Student: The target is regulatory protein RecX from unclassified Gammaproteobacteria: MLRQAALSLLAQREQSEGELLRKLGRRFPGFDSLKAEVIAQLQSDGLQSDVRLAESYVRYRSQRGQGPNKIRNELSQKGVASSLITESLNDESIDWVALARFVVEKRFGESLVSSDLEPKERARRSRFLQQRGFHYEHISAAL

The starting nanobody, numbered sequentially, is: EVQLVESGGGVVQPGGSLRLSCVASRIDFSFNRMAWYRQTPGNQRDWLATITSDGNTIYADSVKGRFTVSRDNAKNTVYLQMNSLRPEDTALYYCRDALFDYWGQGTLVTVSS

The two are predicted to dock like this:
Amino acid sequence: MLRQAALSLLAQREQSEGELLRKLGRRFPGFDSLKAEVIAQLQSDGLQSDVRLAESYVRYRSQRGQGPNKIRNELSQKGVASSLITESLNDESIDWVALARFVVEKRFGESLVSSDLEPKERARRSRFLQQRGFHYEHISAAL
Amino acid sequence: EVQLVESGGGVVQPGGSLRLSCVASRIDFSFNRMAWYRQTPGNQRDWLATITSDGNTIYADSVKGRFTVSRDNAKNTVYLQMNSLRPEDTALYYCRDALFDYWGQGTLVTVSS
Repeated sequence: MLRQAALSLLAQREQSEGELLRKLGRRFPGFDSLKAEVIAQLQSDGLQSDVRLAESYVRYRSQRGQGPNKIRNELSQKGVASSLITESLNDESIDWVALARFVVEKRFGESLVSSDLEPKERARRSRFLQQRGFHYEHISAAL
Repeated sequence: EVQLVESGGGVVQPGGSLRLSCVASRIDFSFNRMAWYRQTPGNQRDWLATITSDGNTIYADSVKGRFTVSRDNAKNTVYLQMNSLRPEDTALYYCRDALFDYWGQGTLVTVSS
């Protein structure tokens, strides 16, 4: 029952250890040592991996226009180790400057000449990108 | 446009084998979780097997021991080897990119004498 439920969740998508514990806890109150044992077996079998979860989460969220600060906070809330989060966010296939540029153009329409933006408009766009979780250096380079 | 194209379906006798292929275009799925489903007329799609990006597999109880999922990331291809086929395995078979939720159009497998 417990192992089967965990496998069903993992079949659908990657799950962090913390997510899996939380979902199993809601369905099967109690049995904490058995839950830990089941998850450890799944990790040993390579069926649960925080590494794969972090990698896929970064890819999915960045494609949805979220910046690295926001993704870091979300992965931290899932219990993913900080060093692993940092490694996942440094994925060379993700161009955060280009993503920030795309996101701001989609929100505010086709850009005027970027070097000629009025200071108030530049500040407005900068705040928007900060809310999306982009770092200052990415925002500065995108605008 | 992303496309998943299944192939390898056909008619086979009970106890026989088939190998299905699913080729992805316009997407590199080497980091994506991939899955196989099947559907009979008038019913929901049933999950069969999942393969992680690094090759670990999960199977539904109904196919465990008979079906094997594998992948060749260099060819953007995922496979389903189906052995010891039964009449109840007759269905339209789909592959799915579970990360971005893309589906193929399916390939028909018929198991009958």

Tutor: All the structures and binding effects we discuss are computed predictions, not laboratory measurements.

Student: In the binder's CDR2, N56 hydrogen-bonds to the backbone of target G46, and I58 rests against target L10, A11 and L47. In CDR3, F100 touches target Q63. Any binding penalty from N56R/I58W/F100L?

Tutor: Yes, a large predicted penalty. No reliable pose emerges. Arginine and tryptophan may crowd the patch around target L47, but the three effects can't be separated.

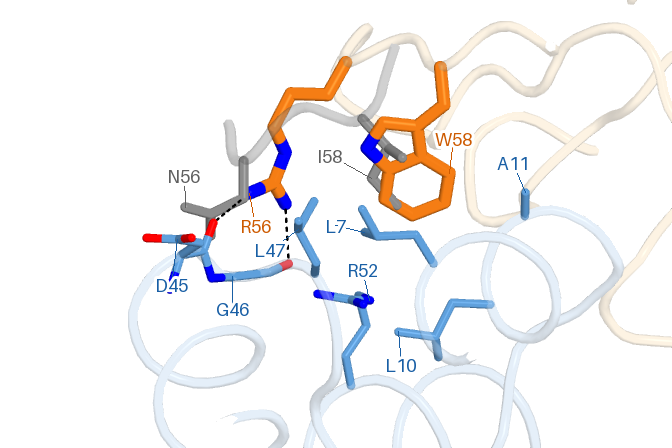
Binder replacements N56R/I58W near target L10, A11, G46 and L47, with old side chains gray, new ones orange and target residues blue. Only one of the repeated predictions is pictured each time, with dashes for its possible hydrogen bonds; the text follows the consensus of the predictions, so the two can differ.

Student: What does I58V alone, at that contact with target L10, A11 and L47, do to the strength of the complex?

Tutor: It is predicted to weaken it greatly, leaving the binder's placement uncertain. Valine is just one carbon smaller, so this hydrophobic patch may need isoleucine's full reach.

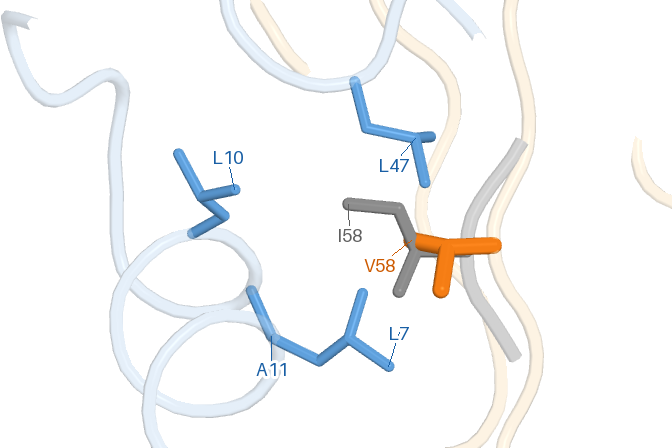
Binder I58V beside target L7, L10, A11 and L47.

Student: T50 in CDR2 touches target A11 and hydrogen-bonds to its backbone. Would T50L count as affinity-maturing?

Tutor: No, it erodes predicted affinity, so the starting sequence stays. There is no dependable pose to inspect, but leucine is bulkier and lacks threonine's hydrogen-bonding hydroxyl, and either could matter.

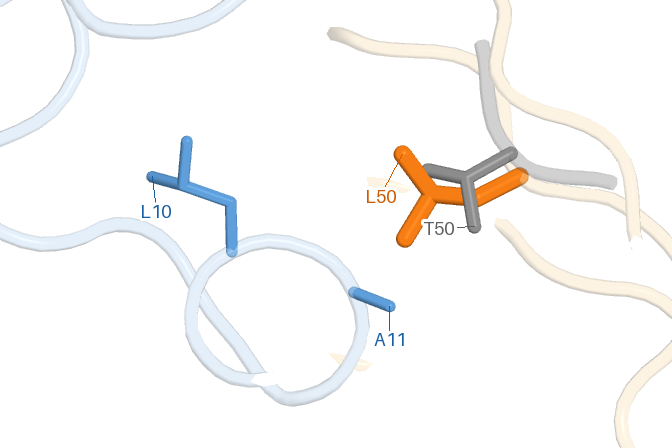
Binder T50L beside target L10 and A11.

Student: Would you expect F100G, which removes the ring lying against target Q63, to help this binder engage?

Tutor: Yes, it should help, and this becomes the best design so far. Glycine only grazes target Y60. Binder F31 gains contact with target S56, while binder I58 loses target A11. Less bulk or more backbone freedom may let CDR3 settle better.

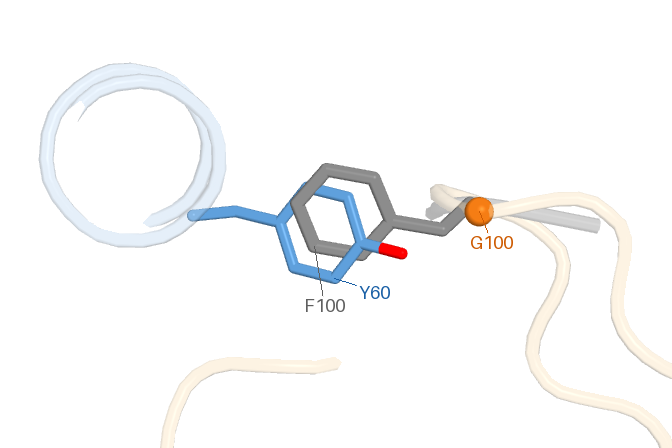
Binder F100G near target Y60, with the old binder laid onto the new pose.

Student: Binder D54 forms a salt bridge with target R52, N56 bonds to target G46, and A98 touches target R13. What's the effect of adding D54E/N56A/A98Q?

Tutor: Positive, and strongly so in the prediction; all three carry forward. E54 keeps the bridge and also lies against target R52. A56 gives up the hydrogen bond but nestles against target G46 and L47, and Q98 bonds to the backbone of target A11. Longer reach at 54 and 98 and a compact fit at 56 could all contribute.

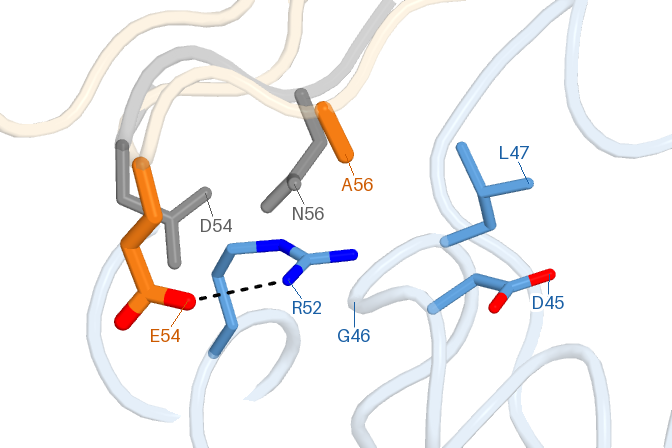
Binder D54E/N56A among target D45, G46, L47 and R52.

Student: R33 in CDR1 bonds to the backbone of target L10, lies along target R13 and E14, and pairs with E14's charge. What is the expected affinity change for the R33I variant?

Tutor: A large decrease. Isoleucine only touches target E14, and a new bond from binder R96 to the backbone of target Q12 doesn't compensate. Losing arginine's salt bridge and hydrogen bond is the likely cause.

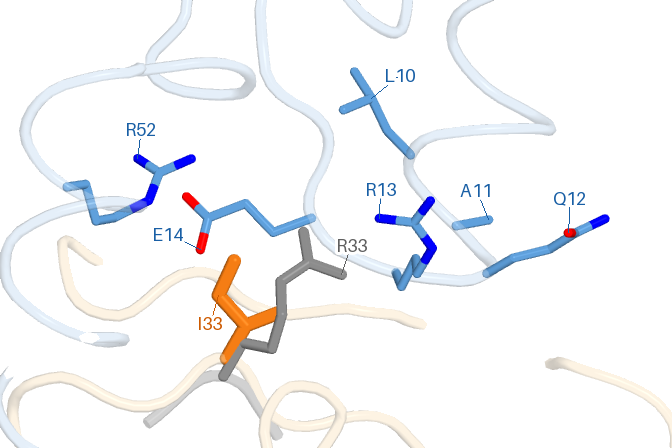
Binder R33I facing target L10, R13 and E14.

Student: Binder A56 touches target G46 and L47, Q98 bonds to target A11, and L99 leans on target S56 and Y60. Any binding penalty from A56I/Q98P/L99N?

Tutor: Yes, a heavy computed penalty, with no trustworthy pose. Proline can't make glutamine's side-chain bond and restricts the loop, though either other replacement could share the blame.

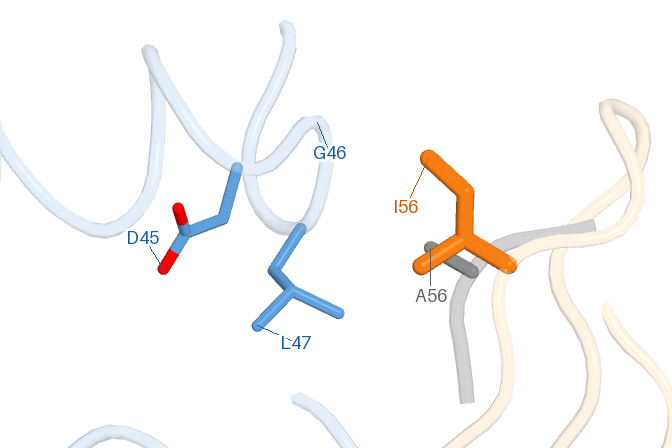
Binder A56I near target D45, G46 and L47.

Student: F31H/A56I/Y102I changes that same alanine, plus F31, which touches target E55 and R59, and Y102, which hydrogen-bonds to target R64. What does it do to the strength of the complex?

Tutor: It sharply weakens the modelled complex. H31 retains only target R59, I56 retains only target G46, and I102 scarcely reaches target R64. These losses may add up, but none is isolated.

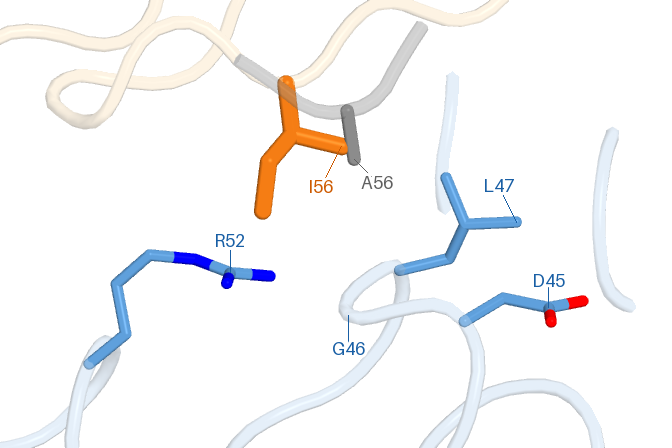
Binder A56I with target D45, G46, L47 and R52.

Student: Would L99V, shortening the side chain against target S56 and Y60, be considered affinity-maturing?

Tutor: No, predicted affinity stays about flat, and L99 remains. Valine keeps target Y60 but loses S56, while binder Y37 and Q98 gain hydrogen bonds to target Q12. The gains and loss may cancel.

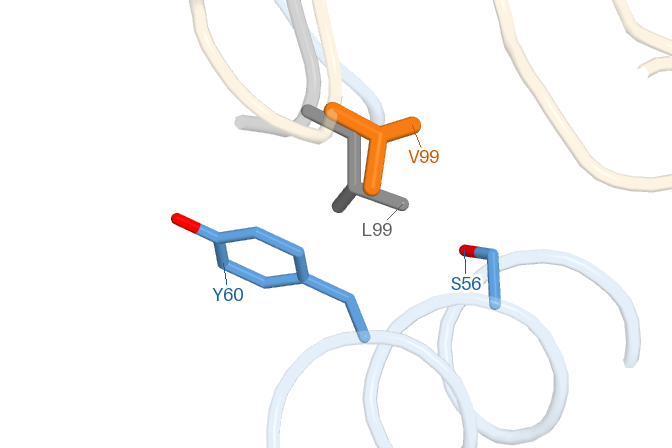
Binder L99V beside target S56 and Y60.

Student: Binder R33 bridges to target E14, G100 brushes target Y60, and Y102 bonds to target R64. Would you expect R33S/G100D/Y102V to help engagement?

Tutor: No, it should hinder it badly. The pose is too uncertain to read. Losing the arginine is a plausible cause, given R33I, but the CDR3 replacements may also hurt.

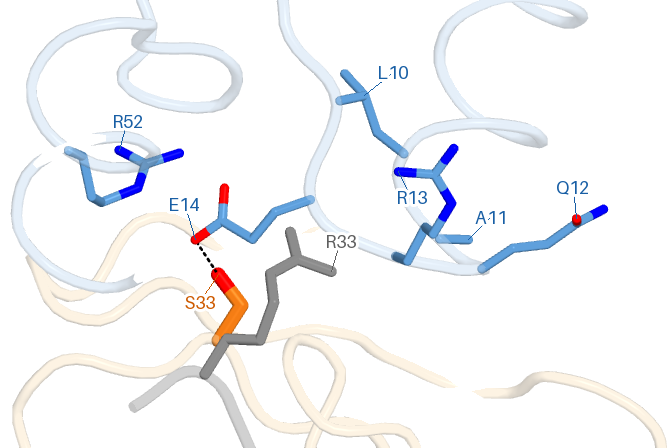
Binder R33S near target L10, R13 and E14.

Student: F31N swaps the ring against target E55 and R59 for a small amide. Its effect on binding?

Tutor: Neutral, by prediction, so it isn't kept. Asparagine still touches target R59, suggesting that the ring and its contact with target E55 are dispensable here.

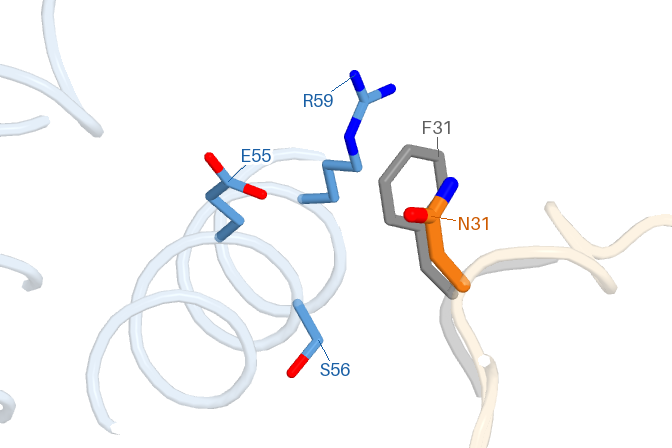
Binder F31N alongside target E55, S56 and R59.

Student: Binder Q98 bonds to the backbone of target A11. What affinity change is expected for Q98S?

Tutor: A decrease. Serine loses that bond and merely skims target Q12 and R13. It is polar too, but probably too short to span the gap.

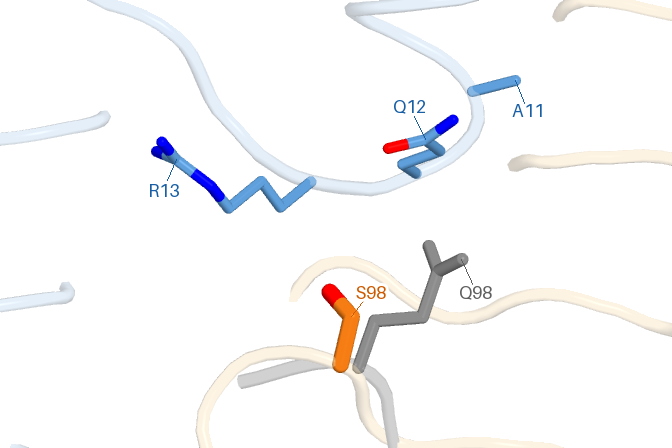
Binder Q98S near target A11, Q12 and R13.

Student: Binder N32 has no consistent target contact, while L99 sits against target S56 and Y60. Any binding penalty from N32S/L99Q?

Tutor: None; it's a predicted bonus, giving a new best design so far. S32 lightly brushes target Y60, and Q99 rests on it. Binder D97 now touches and hydrogen-bonds to that tyrosine, and the backbone of binder G100 bonds to target R64. The benefit may come from CDR3 resettling, through either replacement or both.

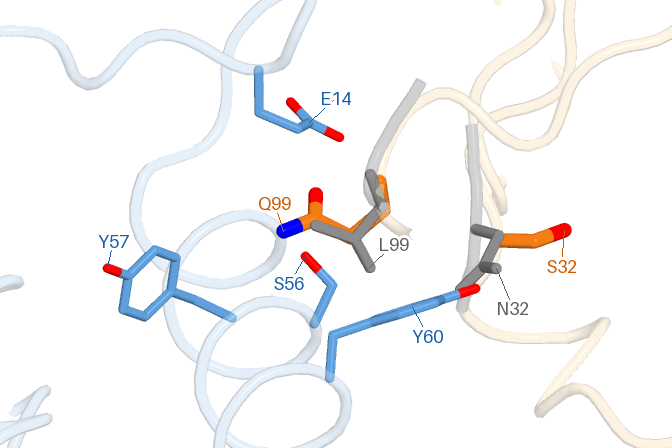
Binder N32S/L99Q around target E14, S56, Y57 and Y60.

Student: Binder T50 still bonds to the backbone of target A11. What does T50W do to the strength of the complex?

Tutor: It should weaken it considerably. Tryptophan covers target L10, A11 and L47, but the hydrogen bond goes. Binder R33 also loses its bridge to target E14, and binder I58 its contact with target L10. Together with T50L, this suggests the position needs something small that can hydrogen-bond.

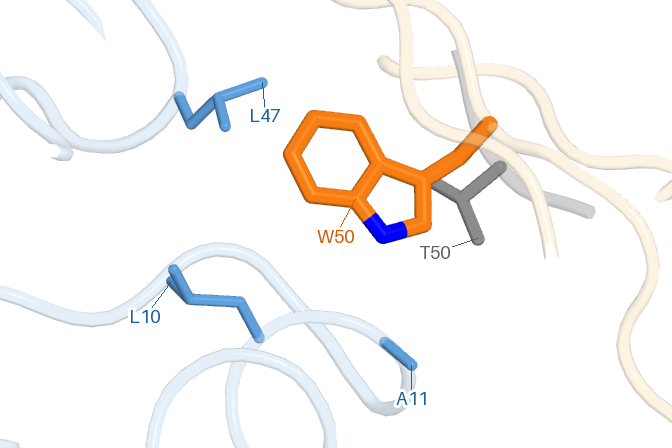
Binder T50W beside target L10, A11 and L47.

Student: Binder F31 touches target E55 and R59, and E54 bridges to target R52. Would F31N/E54R mature affinity?

Tutor: No, it severely erodes predicted affinity. N31 hardly meets target R59, and R54 finds no stable partner. Binder Q99 gains target S56, but binder D97 loses target Y60. Since F31N alone is neutral in an earlier design, the likelier culprit is placing a positive charge opposite target R52.

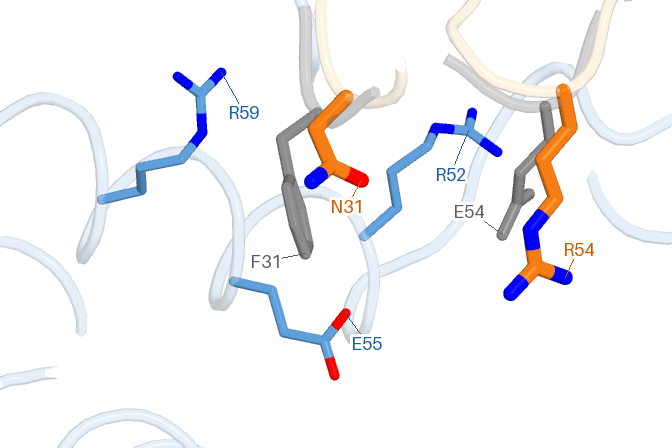
Binder F31N/E54R near target R52, E55 and R59.

Student: Which design is best overall?

Tutor: The one carrying N32S/D54E/N56A/A98Q/L99Q/F100G, with a confidently modelled interface and far better predicted binding than the start: EVQLVESGGGVVQPGGSLRLSCVASRIDFSFSRMAWYRQTPGNQRDWLATITSEGATIYADSVKGRFTVSRDNAKNTVYLQMNSLRPEDTALYYCRDQQGDYWGQGTLVTVSS

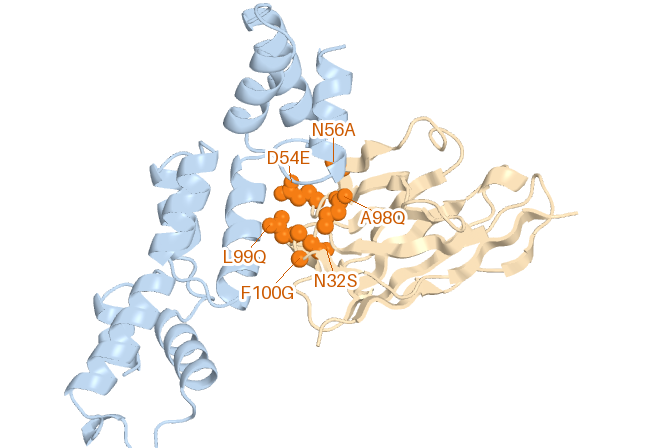
The final complex, with the target pale blue, the binder pale orange and side chains that differ from the start as orange spheres.

Student: So what does this target want from a binder?

Tutor: The predictions favor complementary charges: arginine at binder position 33 for target E14, and an acid at 54 for target R52. They favor isoleucine at 58 on the target's L7, L10, A11 and L47 patch, with threonine at 50 and glutamine at 98 bonding to the backbone of target A11.

Glycine suits binder position 100. Alanine at 56, serine at 32 and glutamine at 99 appear in improved variants, though only alongside other replacements. Positions 31 and 99 tolerate some variety. The predictions argue against bulky hydrophobic residues at 50, shortening 58 or 98, removing the arginine at 33 and, probably, reversing the charge at 54.